Designing a nanobody against a ketosteroid isomerase-like protein

How does a binder satisfy a site that is both greasy and polar? On this bacterial ketosteroid isomerase-like protein, aromatic and aliphatic side chains lie among histidines, amides and charges. Covering the first group sheds water favorably, but burying the second without partners costs energy.

Target: MTPEECLRQYETASRNHDLDALLELIHDDAVYWFSNGTSHVGKPAIARAIRHNFETIEGEDYRILDPCWLIENDGCAVCTYRYEWAGKINGESMSGAGRGTCVMQRRGESWMVVHEHLSQGPAS

Starting nanobody: QVQLVESGGGLVQVGGSLRLSCVVSGSDVDLDFMGWYRQAPGKRREMVADILLAKGNVYAGSVKGRFTISRDNAKKTSYLQMNNVKPEDTGVYYCRLLDDESYWGQGTQVTVSS

Modelled complex:
């Protein structure tokens, strides 16, 4: 499995609201800096944040666009990307966009997310 | 046991401002997942604002640009700043905390008068 394939599995799990699949890609000690300026450390805290989003947004279409791999070696991968999402909240259509920096660490023949830094905007 | 207590409701004139507060107590729960909902007489409870960590703060279209959700984790308090209020903003405002299950406050009445 490549870092790009791990990123695409992350995207698919996010789009399908498959929390179990998503958490299999996240390191136990990961650190997430979310778009609202908060920091969550460790998989249980990150899982709670993601579950909130999944339970609030219905019919989500989530896309990771333009990944740029700044570092890719035997043990470490770092990319920047844009994201776009659309869905419904309490029956109202909503959408948004932002940017992410994803840091991955190799785990055997696969990759695990150890850090995500997310910010909102720019809008298209 | 988790308890949510809203305050700051009351009578406000059209075009005025009001700040609602929601204090969480009872358990050692971080407040990163707070939302504000409202219910007008005879209507379903509807989302007003929510803190979506990965997506940022989201707002119902009817309040966007006028209302702002925020929080103070040290005080275990969520805020809803209501500016330029309209008659249709009249209703009972509830805070919600999503943890293992959803917790709701008892609500605070906001009445917008002309």
């Amino acid at each position: 499995m490549t870092p790009e394939e791990c990123l695409r599995q992350y995207e698919t799990a996010s789009r399908n609201h498959d929390l179990d699949a998503l958490l299999e890609l996240i390191h136990d000690d990961a650190v997430y800096w979310f778009s609202n300026g908060t920091s969550h450390v460790g998989k249980p805290a990150i899982a709670r944040a993601i579950r909130h989003n999944f339970e609030t947004i219905e019919g989500e279409d989530y896309r990771i666009l333009d990944p740029c791999w700044l570092i890719e070696n035997d043990g470490c991968a770092v990319c920047t990307y844009r994201y776009e999402w659309a869905g419904k909240i309490n029956g109202e259509s909503m959408s948004g966009a932002g940017r992410g920096t994803c840091v991955m660490q190799r785990r055997g023949e696969s990759w695990m997310v150890v850090h995500e830094h997310l910010s909102q905007g720019p809008a298209s | 046991q988790v308890q949510l207590v809203e305050s700051g409701g009351g009578l406000v004139q059209v075009g005025g401002s009001l700040r609602l507060s929601c204090v969480v107590s009872g358990s050692d729960v971080d407040l990163d997942f707070m939302g504000w909902y409202r219910q007008a007489p005879g209507k379903r409870r509807e989302m007003v604002a929510d803190i979506l960590l990965a997506k940022g703060n989201v707002y119902a279209g009817s309040v966007k640009g006028r209302f702002t959700i925020s929080r103070d984790n040290a005080k275990k308090t969520s805020y809803l700043q209501m500016n330029n209020v309209k008659p249709e903003d009249t209703g009972v405002y509830y805070c919600r905390l999503l943890d293992d299950e959803s917790y709701w406050g008892q609500g605070t009445q906001v009445t917008v008068s002309s």

All structures and binding changes here are computed, not measured. Numbering is sequential along each chain rather than by an antibody scheme. Every mutation is in the binder, and each mutant is compared with the reference, the best design so far.

1. What do D32→L, L53→F and A54→S do together? D32 in CDR1 hydrogen-bonds to target H40. In CDR2, L53 touches target F34, H40 and A49, and A54 touches target F34.

Result: Predicted affinity is essentially unchanged. F53 reaches target Y32 and I50, but the H40 contacts go, so the changes may cancel.

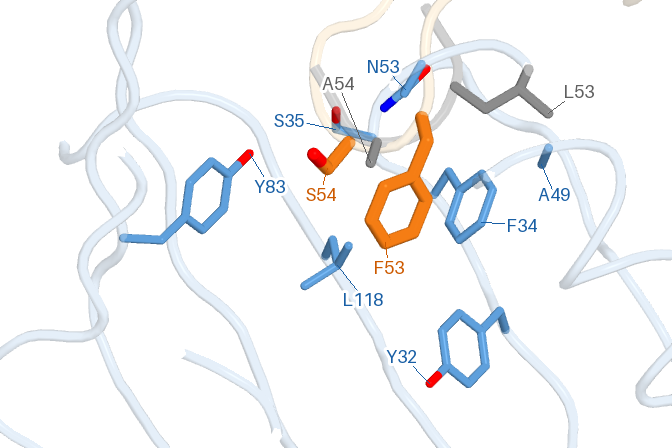
L53→F and A54→S near target Y32, F34 and S35, with old side chains gray, new ones orange and target residues blue. These views use one predicted model apiece and draw its polar contacts as dashes; the text goes by what most predictions agree on, which may be fewer bonds.

2. What about F33→Q with A54→T? F33 in CDR1 lies against target R48, A49 and H52, while A54's backbone bonds to target S35 and Y83.

Result: This is an equivalent predicted binder, and the starting design stays. Q33 trades ring packing for a hydrogen bond to target A49's backbone, and T54 reaches target L118.

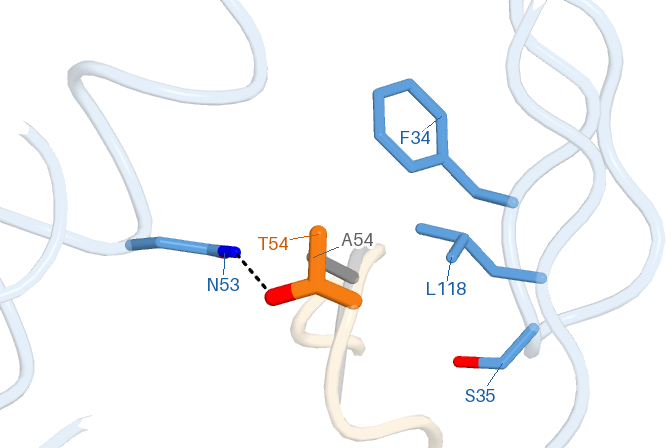
A54→T near target F34, S35 and L118.

3. Suppose we make A54→L and R96→N? A54 offers target F34 only a methyl group, and R96 in CDR3 has no lasting contact.

Result: A large predicted gain makes this the reference. L54 meets target F34, A49, I50, N53 and L118, while N96 remains uninvolved. Leucine probably fills a hydrophobic pocket that alanine, serine and threonine underfill, although it is not tested alone.

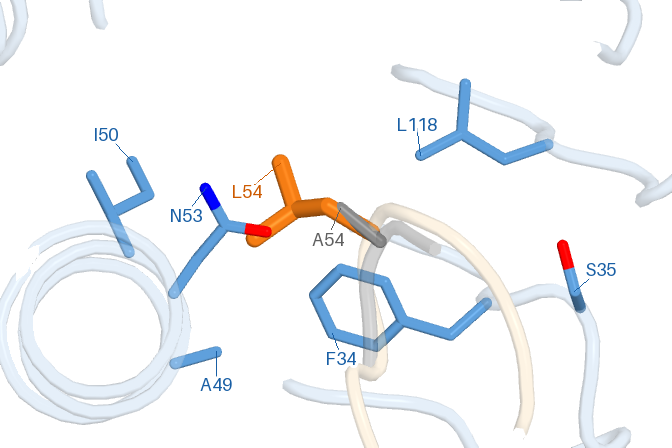
A54→L among target F34, A49, I50 and L118.

4. How do D32→N, F33→Y and L98→D fare? D32 now grazes target N36, T38 and H40, F33 covers target R48, A49 and H52, and L98 in CDR3 rests on target H52 and E55.

Result: Predicted affinity decreases sharply. Y33 adds a bond to target A49's backbone, but D98 puts negative charge beside target E55, a repulsion that may go uncompensated in this setting.

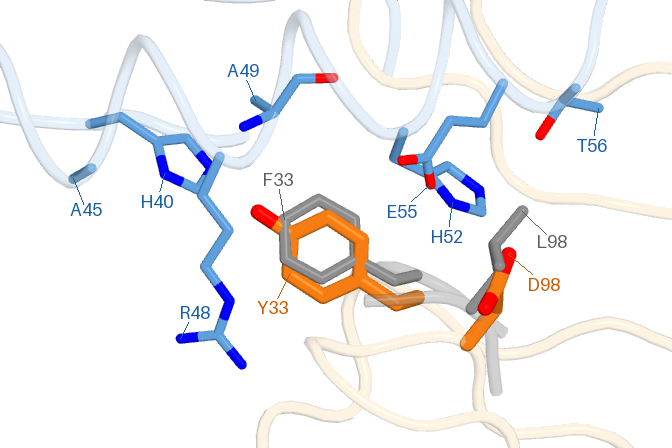
F33→Y and L98→D near target A49, H52 and E55.

5. What follows from D32→R, L52→Y, L53→I and Y59→V? D32 and Y59 skim the target, L52 in CDR2 contacts target T56 and I57, and L53 contacts target F34, H40 and A49.

Result: The predicted loss is large, with no reliable binding arrangement. The two leucines' shapes may matter, but the four mutations cannot be separated.

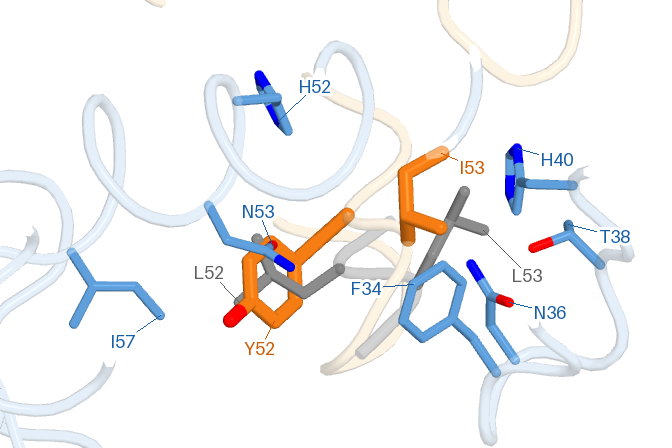
L52→Y and L53→I near target F34, H40 and I57.

6. What if we pair L53→Q with N57→Y? L53 sits on target F34, H40 and A49, and N57 in CDR2 bonds through its backbone to target Q120.

Result: The pair is expected to hurt. Q53 hydrogen-bonds to target H40 and Y57 keeps the backbone bond, but binder K55 loses target N53 and Y62. Burying an amide may cost more than its bond repays.

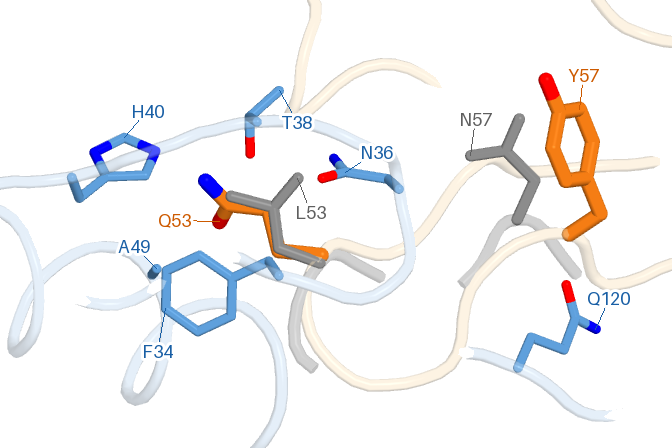
L53→Q and N57→Y near target F34, H40 and Q120.

7. And D32→E with L53→T? D32 only brushes the site, whereas L53 lies against target F34, H40 and A49.

Result: This is a much poorer predicted binder, and its placement is uncertain. Short, polar threonine may cover that surface badly, though E32 could contribute.

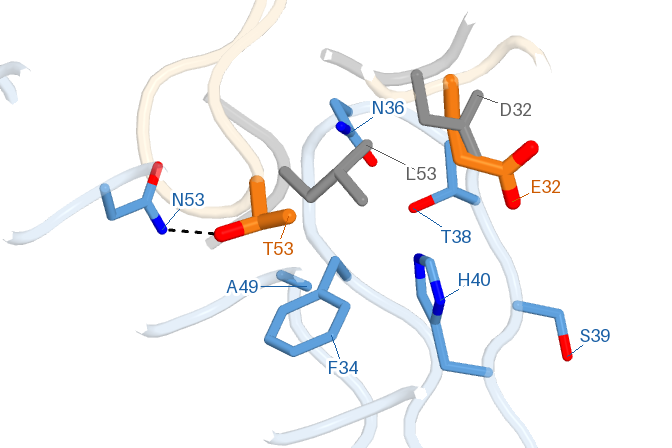
L53→T and D32→E near target F34, T38 and H40.

8. Where do D32→N, K55→R and N57→D lead? D32 is peripheral, and N57's backbone bonds to target Q120. K55 in CDR2 touches target N53, I57, Y62 and W85 and forms a salt bridge with target E60.

Result: Predicted affinity increases, and all three carry forward. N32 bonds to target N36, D57 retains the backbone bond, and R55 keeps the salt bridge and aromatic neighbors. Arginine's flat, charged end plausibly suits both, but the credit is shared.

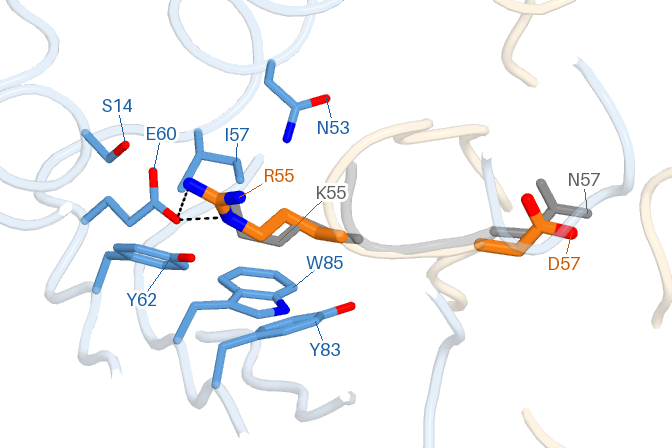
K55→R and N57→D with target E60, Y62 and W85.

9. What happens with D50→N, I51→F, R55→L and G56→R, all in CDR2? D50 and G56 contact the target lightly, I51's backbone bonds to target H52, and R55 pairs with target E60.

Result: Predicted affinity falls steeply, and no dependable pose emerges. Leucine cannot form the salt bridge, and the bulkier F51 and R56 may distort the loop.

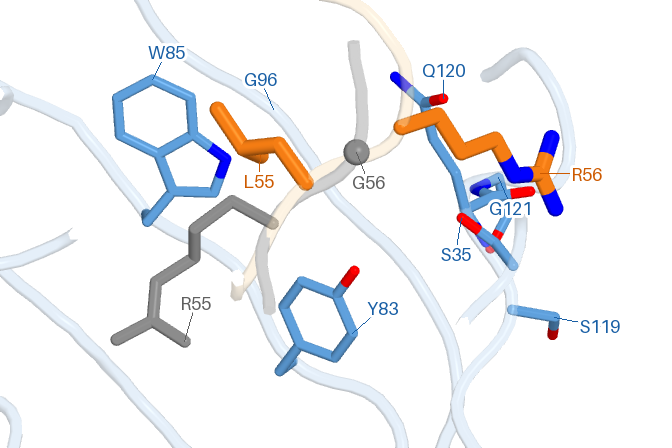
R55→L and G56→R, overlaid on the reference pose, near target S35, W85 and Q120.

10. How about L54→A with R55→G? L54 nestles among target Y32, F34, A49, I50 and N53, while R55 spans target E60, Y62 and W85.

Result: These are expected to hurt greatly, and the complex cannot be modelled with confidence. Trimming both side chains presumably removes two neighboring anchors.

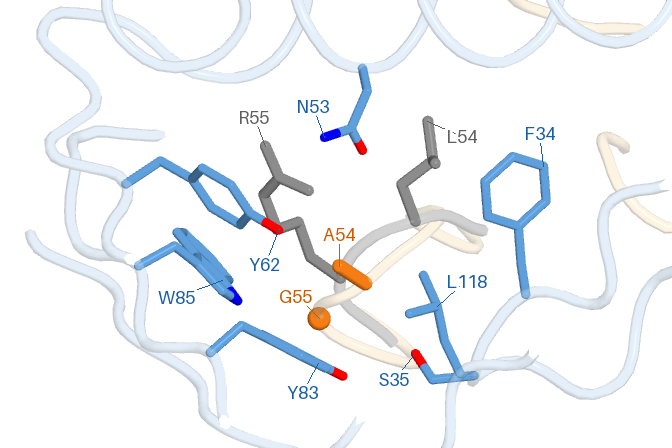
L54→A and R55→G near target F34, Y62 and W85.

11. What do F33→Y, N96→R, L98→D and S102→D bring? F33 covers target R48, A49 and H52, and L98 touches target H52 and E55. N96 and S102 in CDR3 have no persistent contacts.

Result: A predicted gain gives a new reference. Y33 bonds to target H40 and the A49 backbone. D98 bonds to target H52 and, through a backbone contact, R48, although it remains near target E55. R96 and D102 stay uninvolved. Mutant 4 also had Y33 and D98 but fewer of these bonds, so their value seems to depend on the surrounding sequence.

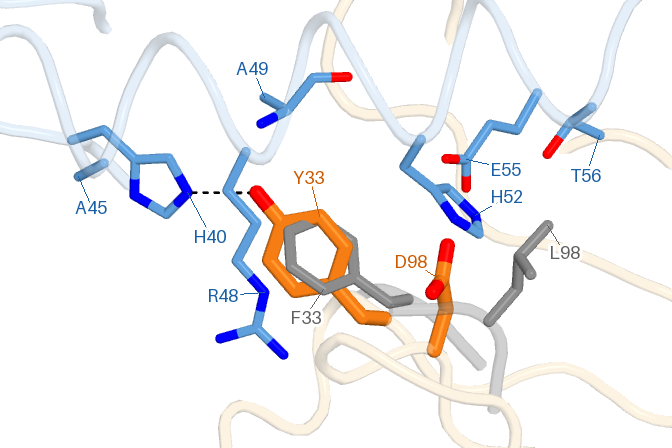
F33→Y and L98→D near target H40, R48 and H52.

12. What comes of R55→G and D98→L? R55 engages target E60, Y62 and W85, and D98 bonds to target R48 and H52 beside E55.

Result: A large predicted loss accompanies a shifted pose. L98 lies on target R51, H52 and E55, and G55 makes only a backbone bond to target Q120. Since earlier references carry L98, the missing arginine is the likelier cause.

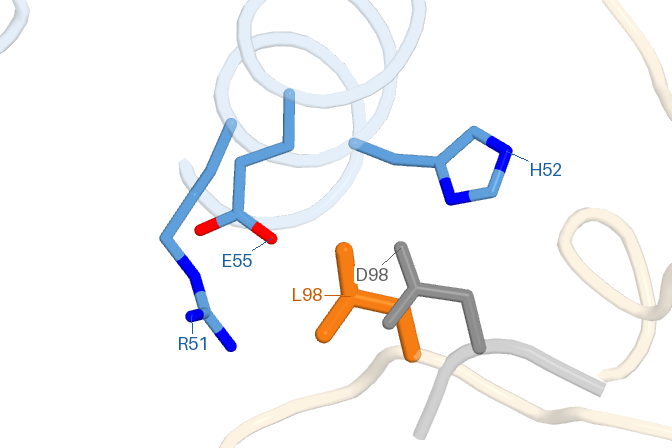
D98→L beside target R51, H52 and E55.

13. What about D30→T and Y33→F in CDR1? D30 grazes target H40 and R48, while Y33 bonds to target H40 and A49.

Result: Predicted affinity decreases greatly. F33 preserves the ring packing but loses both bonds, and T30 has no lasting contact. The hydroxyl probably matters in this background, though the lost aspartate may too.

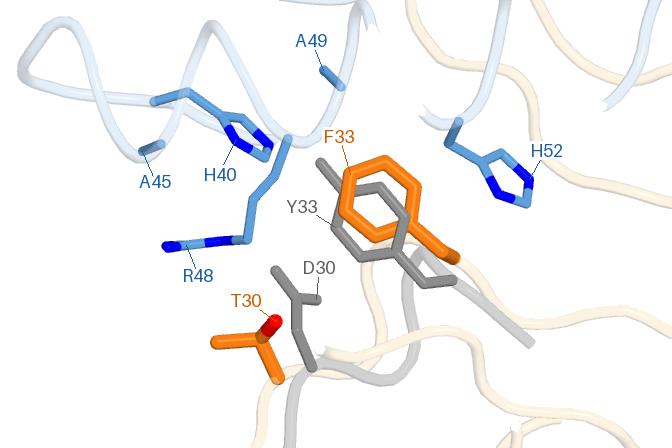
Y33→F and D30→T near target H40, R48 and A49.

14. How do L53→N, G56→R, D57→N and D99→P behave? L53 contacts target F34, H40 and A49, G56 and D57 skim target Q120, and D99 in CDR3 forms a salt bridge with target R48.

Result: The mutant is a far poorer predicted binder, without a trustworthy pose. Losing hydrophobic cover or the charge pair could be responsible, as could altered loop shapes.

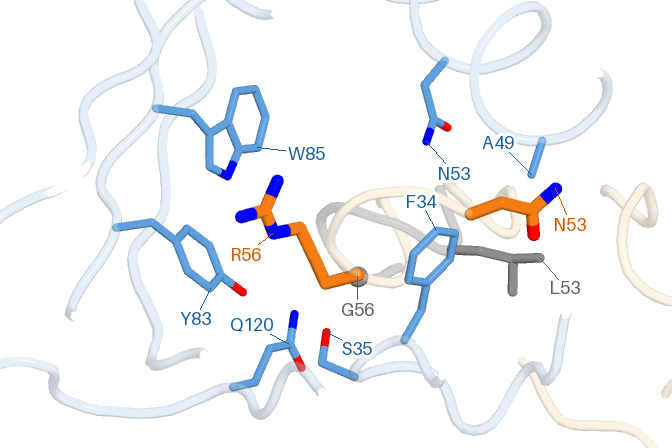
L53→N and G56→R near target F34, S35 and Q120.

15. Suppose we combine Y33→F, L52→Y and D98→G? Y33 bonds to target H40 and A49, L52 rests on target T56 and I57, and D98 bonds to target R48 and H52.

Result: The combination is expected to hurt badly, and its binding mode is unresolved. Two side chains lose their hydrogen-bonding groups, and Y52 may fit poorly.

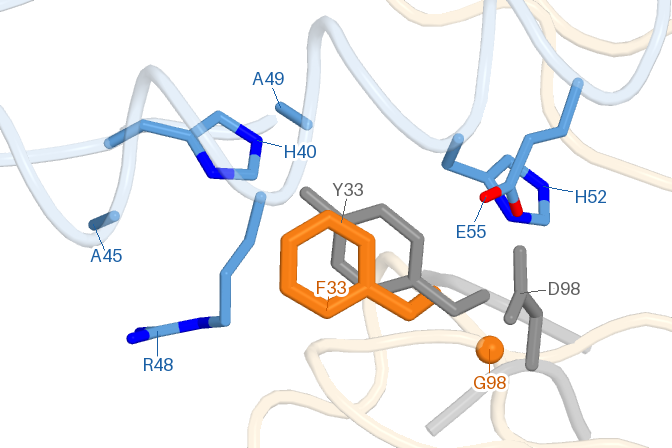
Y33→F and D98→G near target H40, R48 and H52.

16. What is the effect of N32→D, D57→I, D98→S and D99→F? N32 bonds to target N36, D57 brushes target Q120, D98 bonds to target R48 and H52, and D99 pairs with target R48.

Result: The predicted loss is large, although D32 adds a bond to target H40 and I57 makes a backbone bond to target Q120. S98 scarcely reaches target H52 and F99 merely leans on R48, so weakened CDR3 polar contacts are a likely cause.

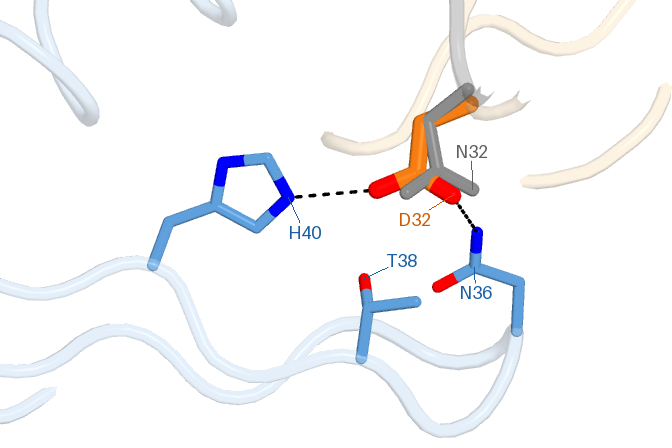
N32→D near target N36, T38 and H40.

17. What do D50→L, L53→N and R55→V do? D50 bonds to target H52, L53 touches target F34, H40 and A49, and R55 pairs with target E60.

Result: Predicted affinity drops sharply. L50 loses the hydrogen bond, and the binder's N53 bonds to target N36 but leaves H40 and A49. V55 touches target I57 and W85 without a salt bridge. Each mutation seems to mismatch its surroundings.

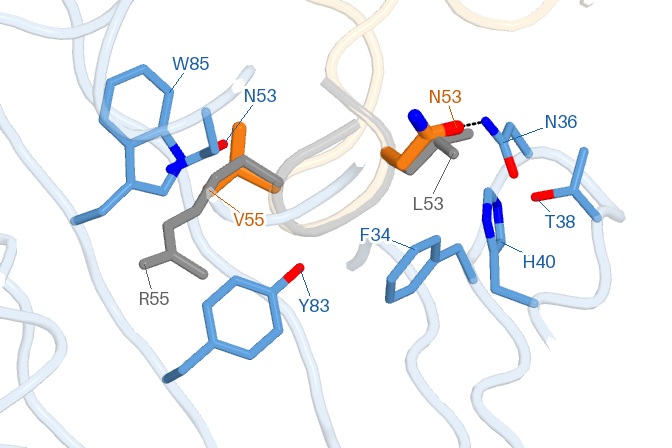
L53→N and R55→V near target F34, N36 and W85.

The best design is mutant 11, a much better predicted binder than the start, with a confidently modelled interface. It carries D32→N, F33→Y, A54→L, K55→R, N57→D, L98→D and S102→D, with position 96 back to arginine.

Final nanobody: QVQLVESGGGLVQVGGSLRLSCVVSGSDVDLNYMGWYRQAPGKRREMVADILLLRGDVYAGSVKGRFTISRDNAKKTSYLQMNNVKPEDTGVYYCRLDDDEDYWGQGTQVTVSS

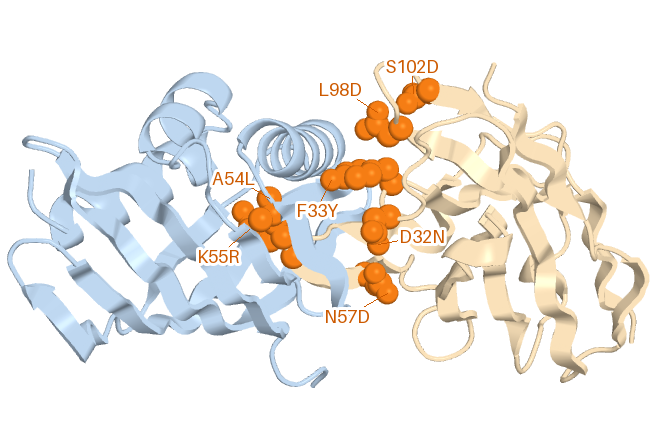
The final complex, with the target pale blue, the binder pale orange and side chains that differ from the start as orange spheres.

So what does this target want? The predictions favor a hydrophobic CDR2 core: binder L54 among target Y32, F34, A49 and I50, L53 on target F34, H40 and A49, and L52 on target T56 and I57. Beside it, position 55 is best long and positive, reaching target E60 past Y62 and W85. Binder M47 and V58 cover target I89.

Around that core, they favor matched polar groups: binder N32 for target N36, Y33 for target H40 and A49, D50 and D98 for target H52, and D99 for target R48. Y33 and D98 look useful only where the rest of the design supports their bonds.

The predictions argue against shrinking position 54, removing the charge at 55, making 53 polar or stripping the CDR3 aspartates. Because mutations always come in groups here, each single-position preference remains an inference.